# Side-chain replacements in an antibody Fv modelled against a DUF5615 family PIN-like protein

The starting design is an antibody Fv that sits against a DUF5615 family PIN-like protein from Gammaproteobacteria. Its heavy chain (HC) and light chain (LC) are each numbered sequentially.

Target: MTGLRLLADENIAAPLVHVLRRANIDVIYVAEIASGITDDEVLEKARREGRLLLTEDKDFGELVFRMKRDLPGVIMLRLPIAPVEIYRSYVLSVLERYADKFSGCYTVIEQKRVRFRPLPTAGNGEL

Starting design: VH: EVQLVESGGGLIQPGGSLRLSCAASGLTFSVLQQSWVRQAPGKGLEWVSVIGLLGNTNYADSVKGRFTISRDNSKNTLYLQMNSLRAEDTAVYYCARESYDDVSWGQGTLVTVSS VL: DIQMTQSPSSLSASVGDRVTITCQASQDVSLLVNWYQQKPGKAPKLLIYDSNILQTGVPSRFSGSGSGTDFTFTISSLQPEDIATYYCQQLEYQPITFGQGTRLEIK

Predicted starting complex, target first:
Amino acid sequence: MTGLRLLADENIAAPLVHVLRRANIDVIYVAEIASGITDDEVLEKARREGRLLLTEDKDFGELVFRMKRDLPGVIMLRLPIAPVEIYRSYVLSVLERYADKFSGCYTVIEQKRVRFRPLPTAGNGEL
Amino acid sequence: EVQLVESGGGLIQPGGSLRLSCAASGLTFSVLQQSWVRQAPGKGLEWVSVIGLLGNTNYADSVKGRFTISRDNSKNTLYLQMNSLRAEDTAVYYCARESYDDVSWGQGTLVTVSS
Amino acid sequence: DIQMTQSPSSLSASVGDRVTITCQASQDVSLLVNWYQQKPGKAPKLLIYDSNILQTGVPSRFSGSGSGTDFTFTISSLQPEDIATYYCQQLEYQPITFGQGTRLEIK
Repeated sequence: MTGLRLLADENIAAPLVHVLRRANIDVIYVAEIASGITDDEVLEKARREGRLLLTEDKDFGELVFRMKRDLPGVIMLRLPIAPVEIYRSYVLSVLERYADKFSGCYTVIEQKRVRFRPLPTAGNGEL
Repeated sequence: EVQLVESGGGLIQPGGSLRLSCAASGLTFSVLQQSWVRQAPGKGLEWVSVIGLLGNTNYADSVKGRFTISRDNSKNTLYLQMNSLRAEDTAVYYCARESYDDVSWGQGTLVTVSS
Repeated sequence: DIQMTQSPSSLSASVGDRVTITCQASQDVSLLVNWYQQKPGKAPKLLIYDSNILQTGVPSRFSGSGSGTDFTFTISSLQPEDIATYYCQQLEYQPITFGQGTRLEIK
């Protein structure tokens, strides 16, 4: 059974994390981790556990590219500012439709489209 | 209104197999997950299994490896395949369907595992 | 696994009484606690979801509160039709777990 496993950074709204968990999606939420954990420790946990990073912070997403880390993938939410009730069903439908396409990609979920860009391969980071 | 109807329960010997079905009818929107929950006679509710929006599944330890949850979205039906049944599996089995702001339950189907 | 410890296991009260039932989770489950009413021979009925949100059509005498590990379910003025067993359920983590139930009776 292919399971989507996520690490949501602290910029993701808590109500969205709860909806994802109610949909039986395995999500670790950074805001629930004890204080003192660094961004590097969060990224290492995502890599080691095979978790896709879920974020709304474009600077954090770009930082992942610059670090040349071997991450399973990144999902960036670029949606209008709104209560979670407005966009939660769209986000869940995108996750359902494209569940097999997120791995290895930097994915941007926008109001009207989903864009996929390949991440650098692990071989590049190894050398 | 969503209505859930379970079927497939009955009397079975230990080691036997049964397949439960849960047919949904009425308006069905935004289903987050679908579950089987059982209740042994005179006892509390026990979660058995779940299938989530993405088709990912999980099981209670007591049934893991013996029970399989599945669904057919075209028929709006949830299934529970129960193998290697034991006396302690005797219970009323409910299906439950969770949306964003509601949990719907069927009326249950009785499974009796007895020699 | 998260244990939901429900108290009391049984309760007798008079019509008009305020009734309080508690659940304690073995670890933080945020707000993801539901409360159910189950009458004999019937399926459970959702009364309250996400700790404190009253389901549509449920009388306002029912309420819930709490977050994290300590949750409370209250009937402000007990009615004869409230005789049932009540269950809490956490939905934050799998396996999903229920409290052991509280049987409510009228004196």

The Fv straddles the target helix carrying H18, V19, R21, R22 and A23, together with the following loop at N24 and I25. The HC loops extend onto another helical stretch, from target R88 to E96, while the LC approaches target H18, R21, N24 and E32.

All structures and effects described here are computed, and none has been confirmed by experiment. Each variant is built on and compared with the baseline, the best design up to that point.

## 1. HC positions 32 and 98, LC position 92

Replacing L with F at HC position 32, E with Q at HC position 98 and E with N at LC position 92 gives a variant that scores far below the baseline. Originally, HC L32 rests against target R22 and A23, while HC E98 and LC E92 form salt bridges with target R22 and R21, respectively. The variant cannot be placed reliably, so the effects of added bulk and removed charge cannot be separated.

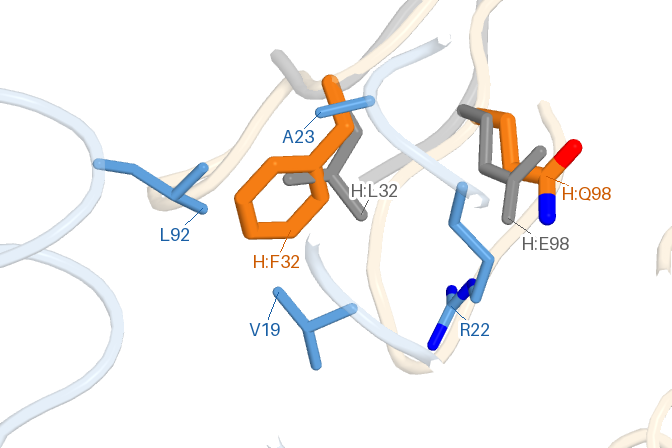
HC L32F and E98Q overlaid on the baseline pose near target R22 and A23, with old side chains gray, new ones orange and target residues blue. Throughout, dashed lines are the polar contacts of just the one model drawn; the text follows the consensus of the predictions, so the two can differ.

## 2. HC position 100

With Y to E at HC position 100, the design underperforms in silico. The tyrosine lies against target V19, R88, S89 and L92, and its backbone hydrogen-bonds to target R22. The glutamate's placement is uncertain, but a smaller, charged side chain probably covers this partly nonpolar patch less well.

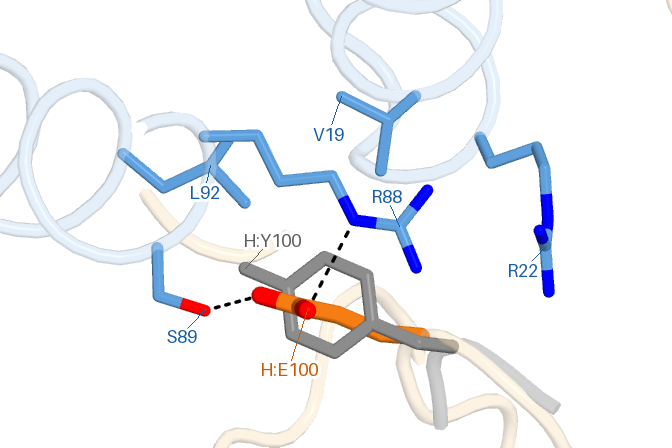
HC Y100E with target V19, R22, R88, S89 and L92.

## 3. LC position 92

Changing E to Y at LC position 92 is expected to enhance affinity. The glutamate pairs with target R21 but also lies near the like charge of target E32. Tyrosine packs against and hydrogen-bonds to both, and HC N58 gains a hydrogen bond to target N24. A neutral, polar ring appears to suit this mixed-charge site better than an acid. LC Y92 enters the baseline.

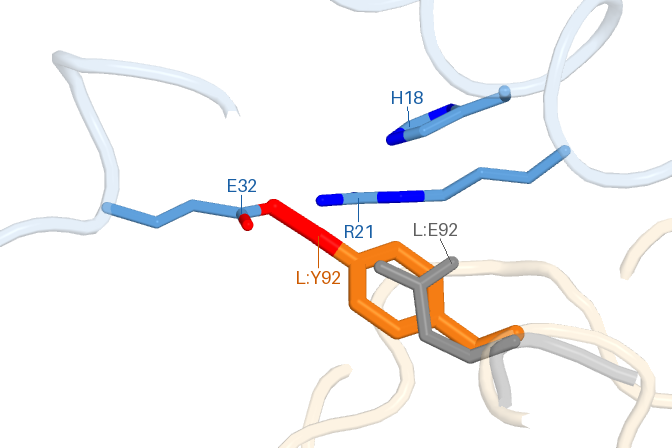
LC E92Y with target H18, R21 and E32.

## 4. HC position 50

The replacement of V with S at HC position 50 leaves the predicted outcome essentially unchanged. Either side chain only grazes target N24. Elsewhere, HC Q33 gains a hydrogen bond to the backbone of target R22 and HC L53 packs against target A23, without evident benefit. The baseline keeps valine.

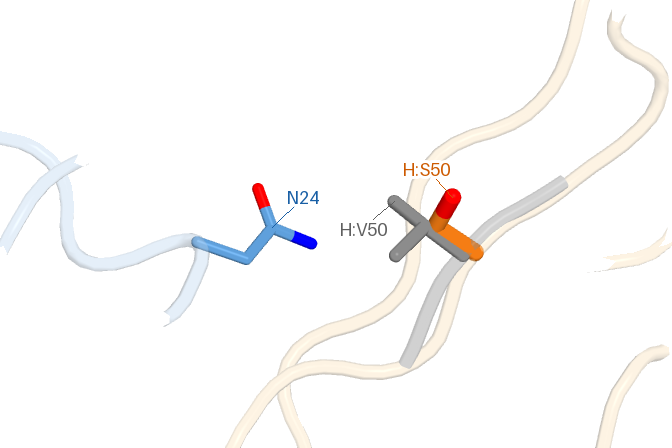
HC V50S beside target N24.

## 5. HC position 33

For Q to A at HC position 33, the predicted effect is positive. Glutamine makes only marginal contact with target R22 and N24, and alanine merely brushes R22. These contacts do not explain the gain, although removing a flexible polar group with no steady partner may help. HC A33 is carried forward.

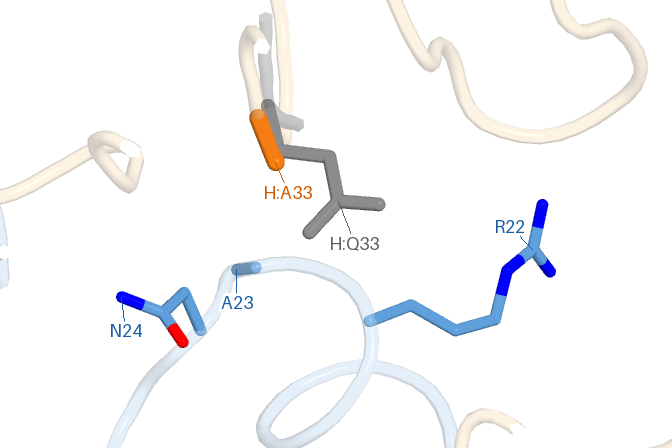
HC Q33A with target R22, A23 and N24.

## 6. HC position 50

When V changes to Y at HC position 50, the modelled interface deteriorates sharply. In the current baseline the valine packs against target N24, whereas the tyrosine variant has no dependable binding pose. Since serine is tolerated here, the likely problem is a lack of room for a ring.

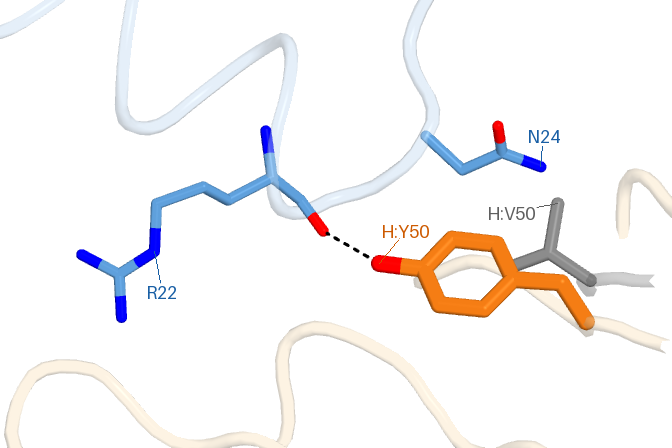
HC V50Y with target R22 and N24.

## 7. HC position 53

A variant with L to I at HC position 53 scores about level with the baseline. Leucine contacts target L92 and E96 and shares a backbone-to-backbone hydrogen bond with target A23. Isoleucine retains only the L92 contact, which suggests that this nonpolar packing matters most here. Leucine stays.

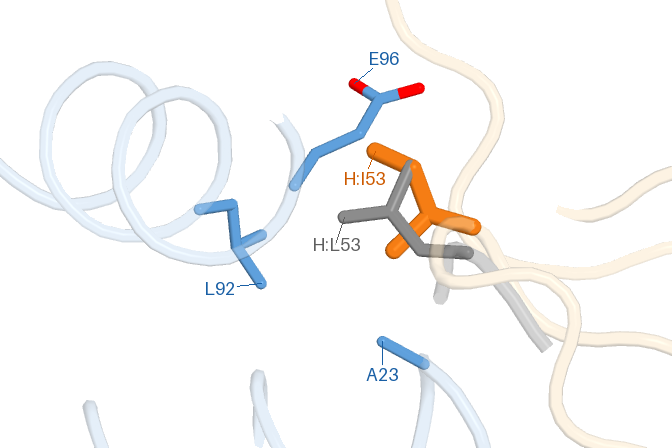
HC L53I with target A23, L92 and E96.

## 8. HC position 100, LC position 31

Combining Y to E at HC position 100 with L to E at LC position 31 is expected to reduce affinity. HC E100 keeps the backbone bond to target R22, packs against L92, hydrogen-bonds to S89 and forms a salt bridge with R88. However, its contact with target V19 is gone, and HC D101 loses its own bridge to R88. LC E31 hydrogen-bonds to target H18, where leucine has no steady partner. As in variant 2, losing the tyrosine is the probable cost, and new polar contacts do not offset it.

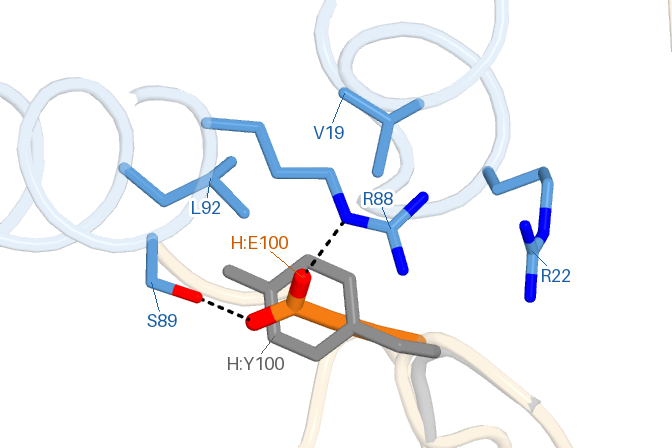
HC Y100E with target V19, R22, R88, S89 and L92.

## 9. HC position 54, LC position 92

The predicted effect of L to H at HC position 54 together with Y to T at LC position 92 is negative. Histidine preserves leucine's contacts with target L4, I25 and E96, exchanges L95 for A99 and hydrogen-bonds to the L4 backbone. Threonine still touches target R21 but lacks tyrosine's hydrogen bonds and its reach to E32. The bonds from HC Y100 to target R22 and from HC D101 to target R88 also disappear. Either a more polar residue in a nonpolar patch or the missing ring could be responsible.

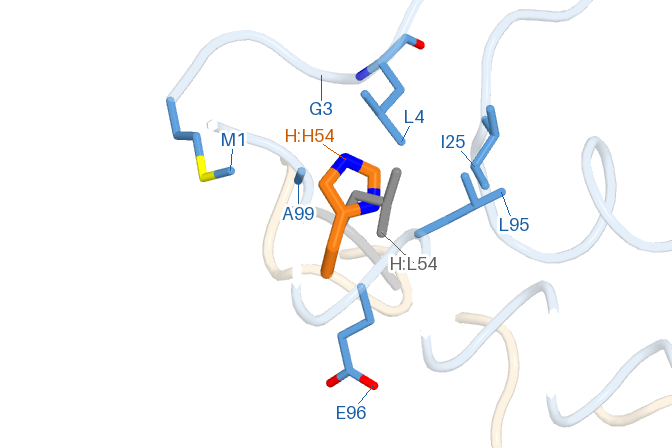
HC L54H with target L4, I25, L95, E96 and A99.

## 10. HC positions 32 and 53

With L to I at HC position 32 and L to V at HC position 53, the design underperforms by a wide margin in silico. The two leucines cover target R22, A23, L92 and E96, and no trustworthy pose emerges without them. Both new residues branch next to the backbone, and valine is also shorter, which may disturb packing. The pair alone does not show which is at fault.

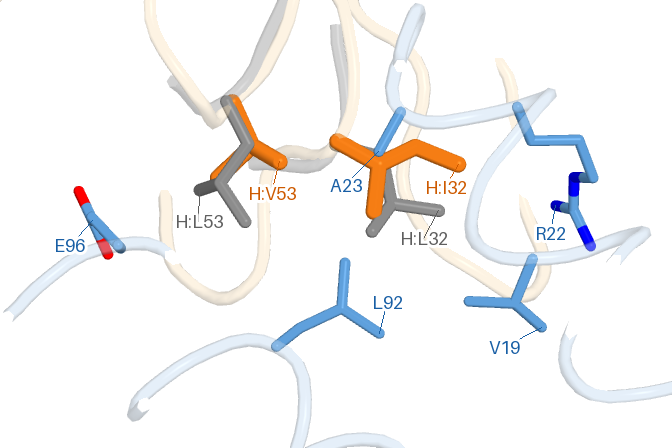
HC L32I and L53V overlaid on the baseline pose near target R22, A23, L92 and E96.

## 11. HC positions 32 and 98, LC position 94

A variant carrying L to I at HC position 32, E to T at HC position 98 and Q to K at LC position 94 scores above the baseline. HC I32 keeps target R22 and A23 and additionally reaches L92. HC T98 gives up the salt bridge to target R22, against which LC Y49 now packs. LC K94 hydrogen-bonds to target N24 as glutamine does, and LC S30 switches its hydrogen bond from target H18 to E32.

Broader packing may outweigh the lost charge pair, but no single replacement can be credited. The tolerance of HC I32 here points toward HC V53, or the combination, as the difficulty in variant 10. All three replacements are retained.

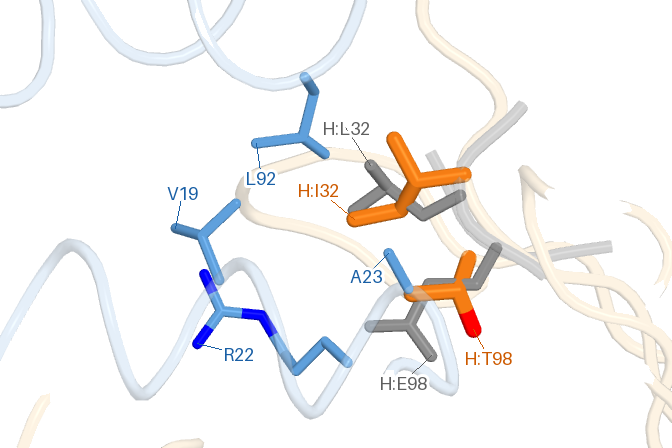
HC L32I and E98T with target V19, R22, A23 and L92.

## 12. HC position 101, LC position 32

Changing D to N at HC position 101 and L to I at LC position 32 has a strongly negative predicted effect. The salt bridge from HC D101 to target R88 dwindles to a glancing contact, and LC I32 keeps target H18 but loses R21. The Fv shifts, and LC S30, Y49 and D50 lose their contacts with target E32, R22 and H18, respectively. Weakening both sides of the interface at once may account for the movement.

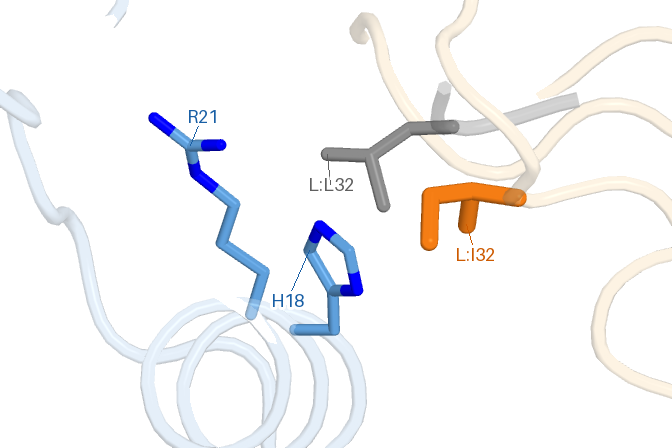
LC L32I with target H18 and R21.

## 13. HC position 101

On its own, D to N at HC position 101 scores below the baseline. Asparagine offers target R88 a hydrogen bond in place of the salt bridge, and LC Y49 loses contact with target R22. The side chains are similar in size, so the charge appears to matter. The larger drop in variant 12 suggests that LC I32 adds a further cost there.

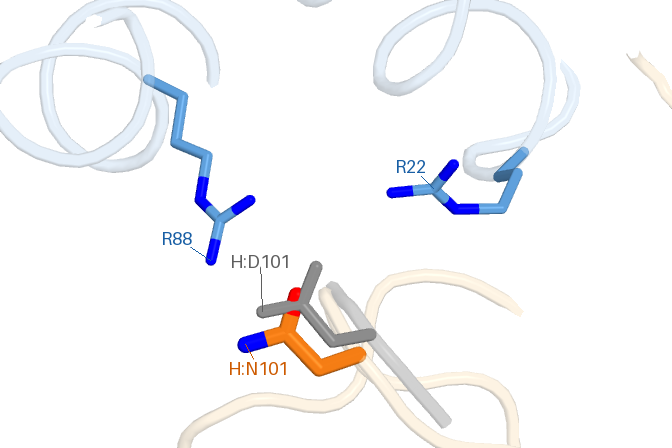
HC D101N with target R22 and R88.

## 14. HC positions 33 and 100, LC position 30

Together, A to E at HC position 33, Y to R at HC position 100 and S to P at LC position 30 are expected to reduce affinity greatly. In the baseline, HC A33 fits against target A23, HC Y100 covers target V19, R88 and S89, and LC S30 hydrogen-bonds to target E32. The variant's pose is unresolved. Crowding by glutamate, repulsion between arginine and target R88, and loss of the serine hydroxyl are all plausible causes.

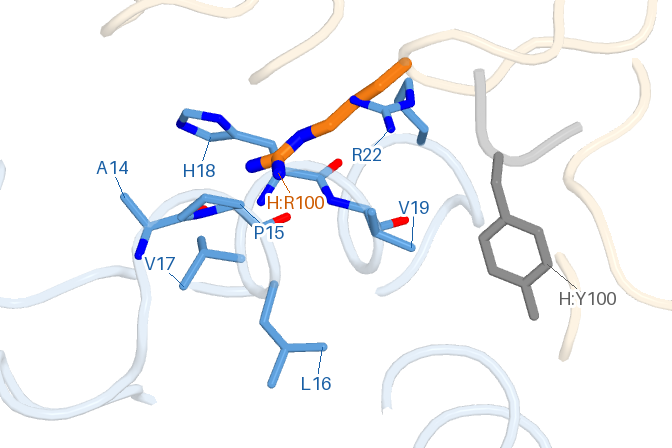
HC Y100R overlaid on the baseline pose near target H18, V19 and R22.

## 15. LC positions 31 and 91

With L to E at LC position 31 and L to Y at LC position 91, the modelled interface improves. LC L91 has no persistent target contact, whereas Y91 packs against target R21 and R22 and hydrogen-bonds to R22. LC E31 touches target H18 as leucine does, but brings a like charge near target E32. LC D50 loses its packing against H18. The tyrosine is the likelier contributor, since aromatic rings pack well against arginine, but it is not tested alone. Both replacements join the baseline.

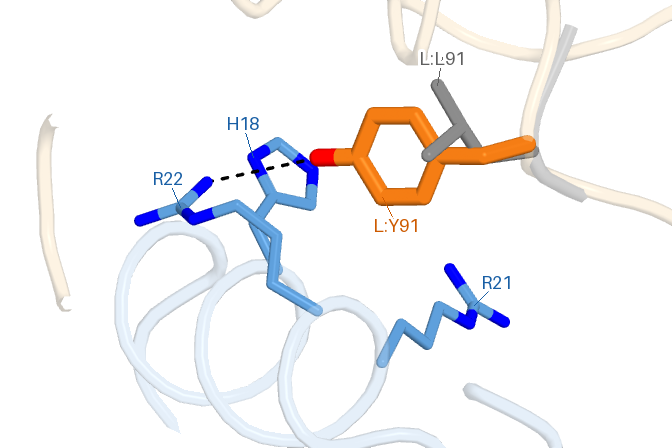
LC L91Y with target H18, R21 and R22.

## 16. HC position 53

After L is changed to K at HC position 53, the design scores far below the baseline. Leucine packs against target L92 and E96, while the lysine variant settles into no reliable pose. Although E96 offers a possible charge partner, the tolerance of isoleucine suggests that this site needs a nonpolar side chain.

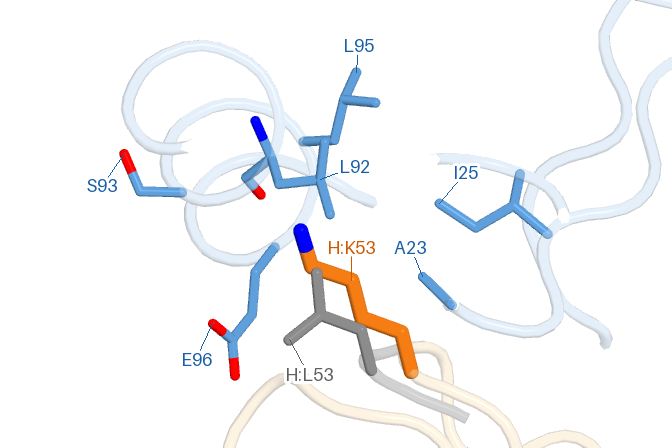
HC L53K overlaid on the baseline pose near target A23, I25, L92 and E96.

## Resulting design and target preferences

Variant 15 is the best design overall. It has a confidently modelled interface and far outperforms the starting design in silico. It carries HC I32, A33 and T98 with LC E31, Y91, Y92 and K94.

Final design: VH: EVQLVESGGGLIQPGGSLRLSCAASGLTFSVIAQSWVRQAPGKGLEWVSVIGLLGNTNYADSVKGRFTISRDNSKNTLYLQMNSLRAEDTAVYYCARTSYDDVSWGQGTLVTVSS VL: DIQMTQSPSSLSASVGDRVTITCQASQDVSELVNWYQQKPGKAPKLLIYDSNILQTGVPSRFSGSGSGTDFTFTISSLQPEDIATYYCQQYYYKPITFGQGTRLEIK

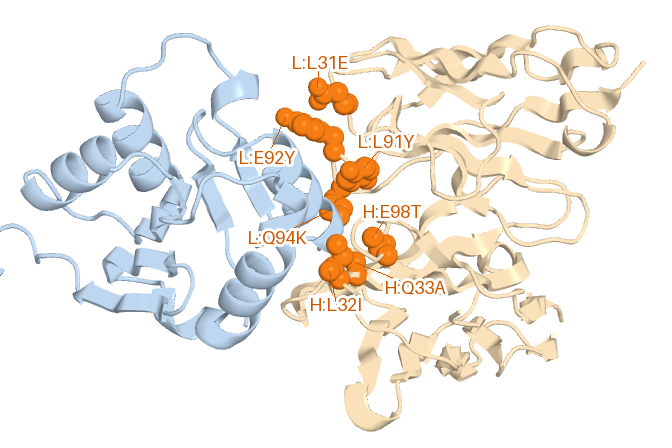
The final complex, with the target pale blue, the Fv pale orange and side chains that differ from the start as orange spheres.

The predictions favor aliphatic side chains over the target's nonpolar surface: HC I32 and leucine or isoleucine at HC 53 against target L92, with HC L54 retained against target L4 and I25. They also favor tyrosine at HC 100 over target V19 and R88, and an acid at HC 101 to pair with R88. Around target R21, R22 and E32, the preferred designs combine packing with hydrogen bonding through tyrosines at LC 91 and 92, supported by LC L32. The original salt bridges from HC 98 and LC 92 appear dispensable, and LC D50 pairs with target R22 in the final model. Target N24 takes hydrogen bonds from HC N56, HC N58 and LC K94, while HC 33 and 50 are best kept small.

On these predictions, the changes to avoid are a large ring at HC 50, lysine at HC 53, glutamate at HC 100 and a neutral amide at HC 101. Valine at HC 53, arginine at HC 100 and isoleucine at LC 32 also warrant caution, although each is tested only alongside other replacements.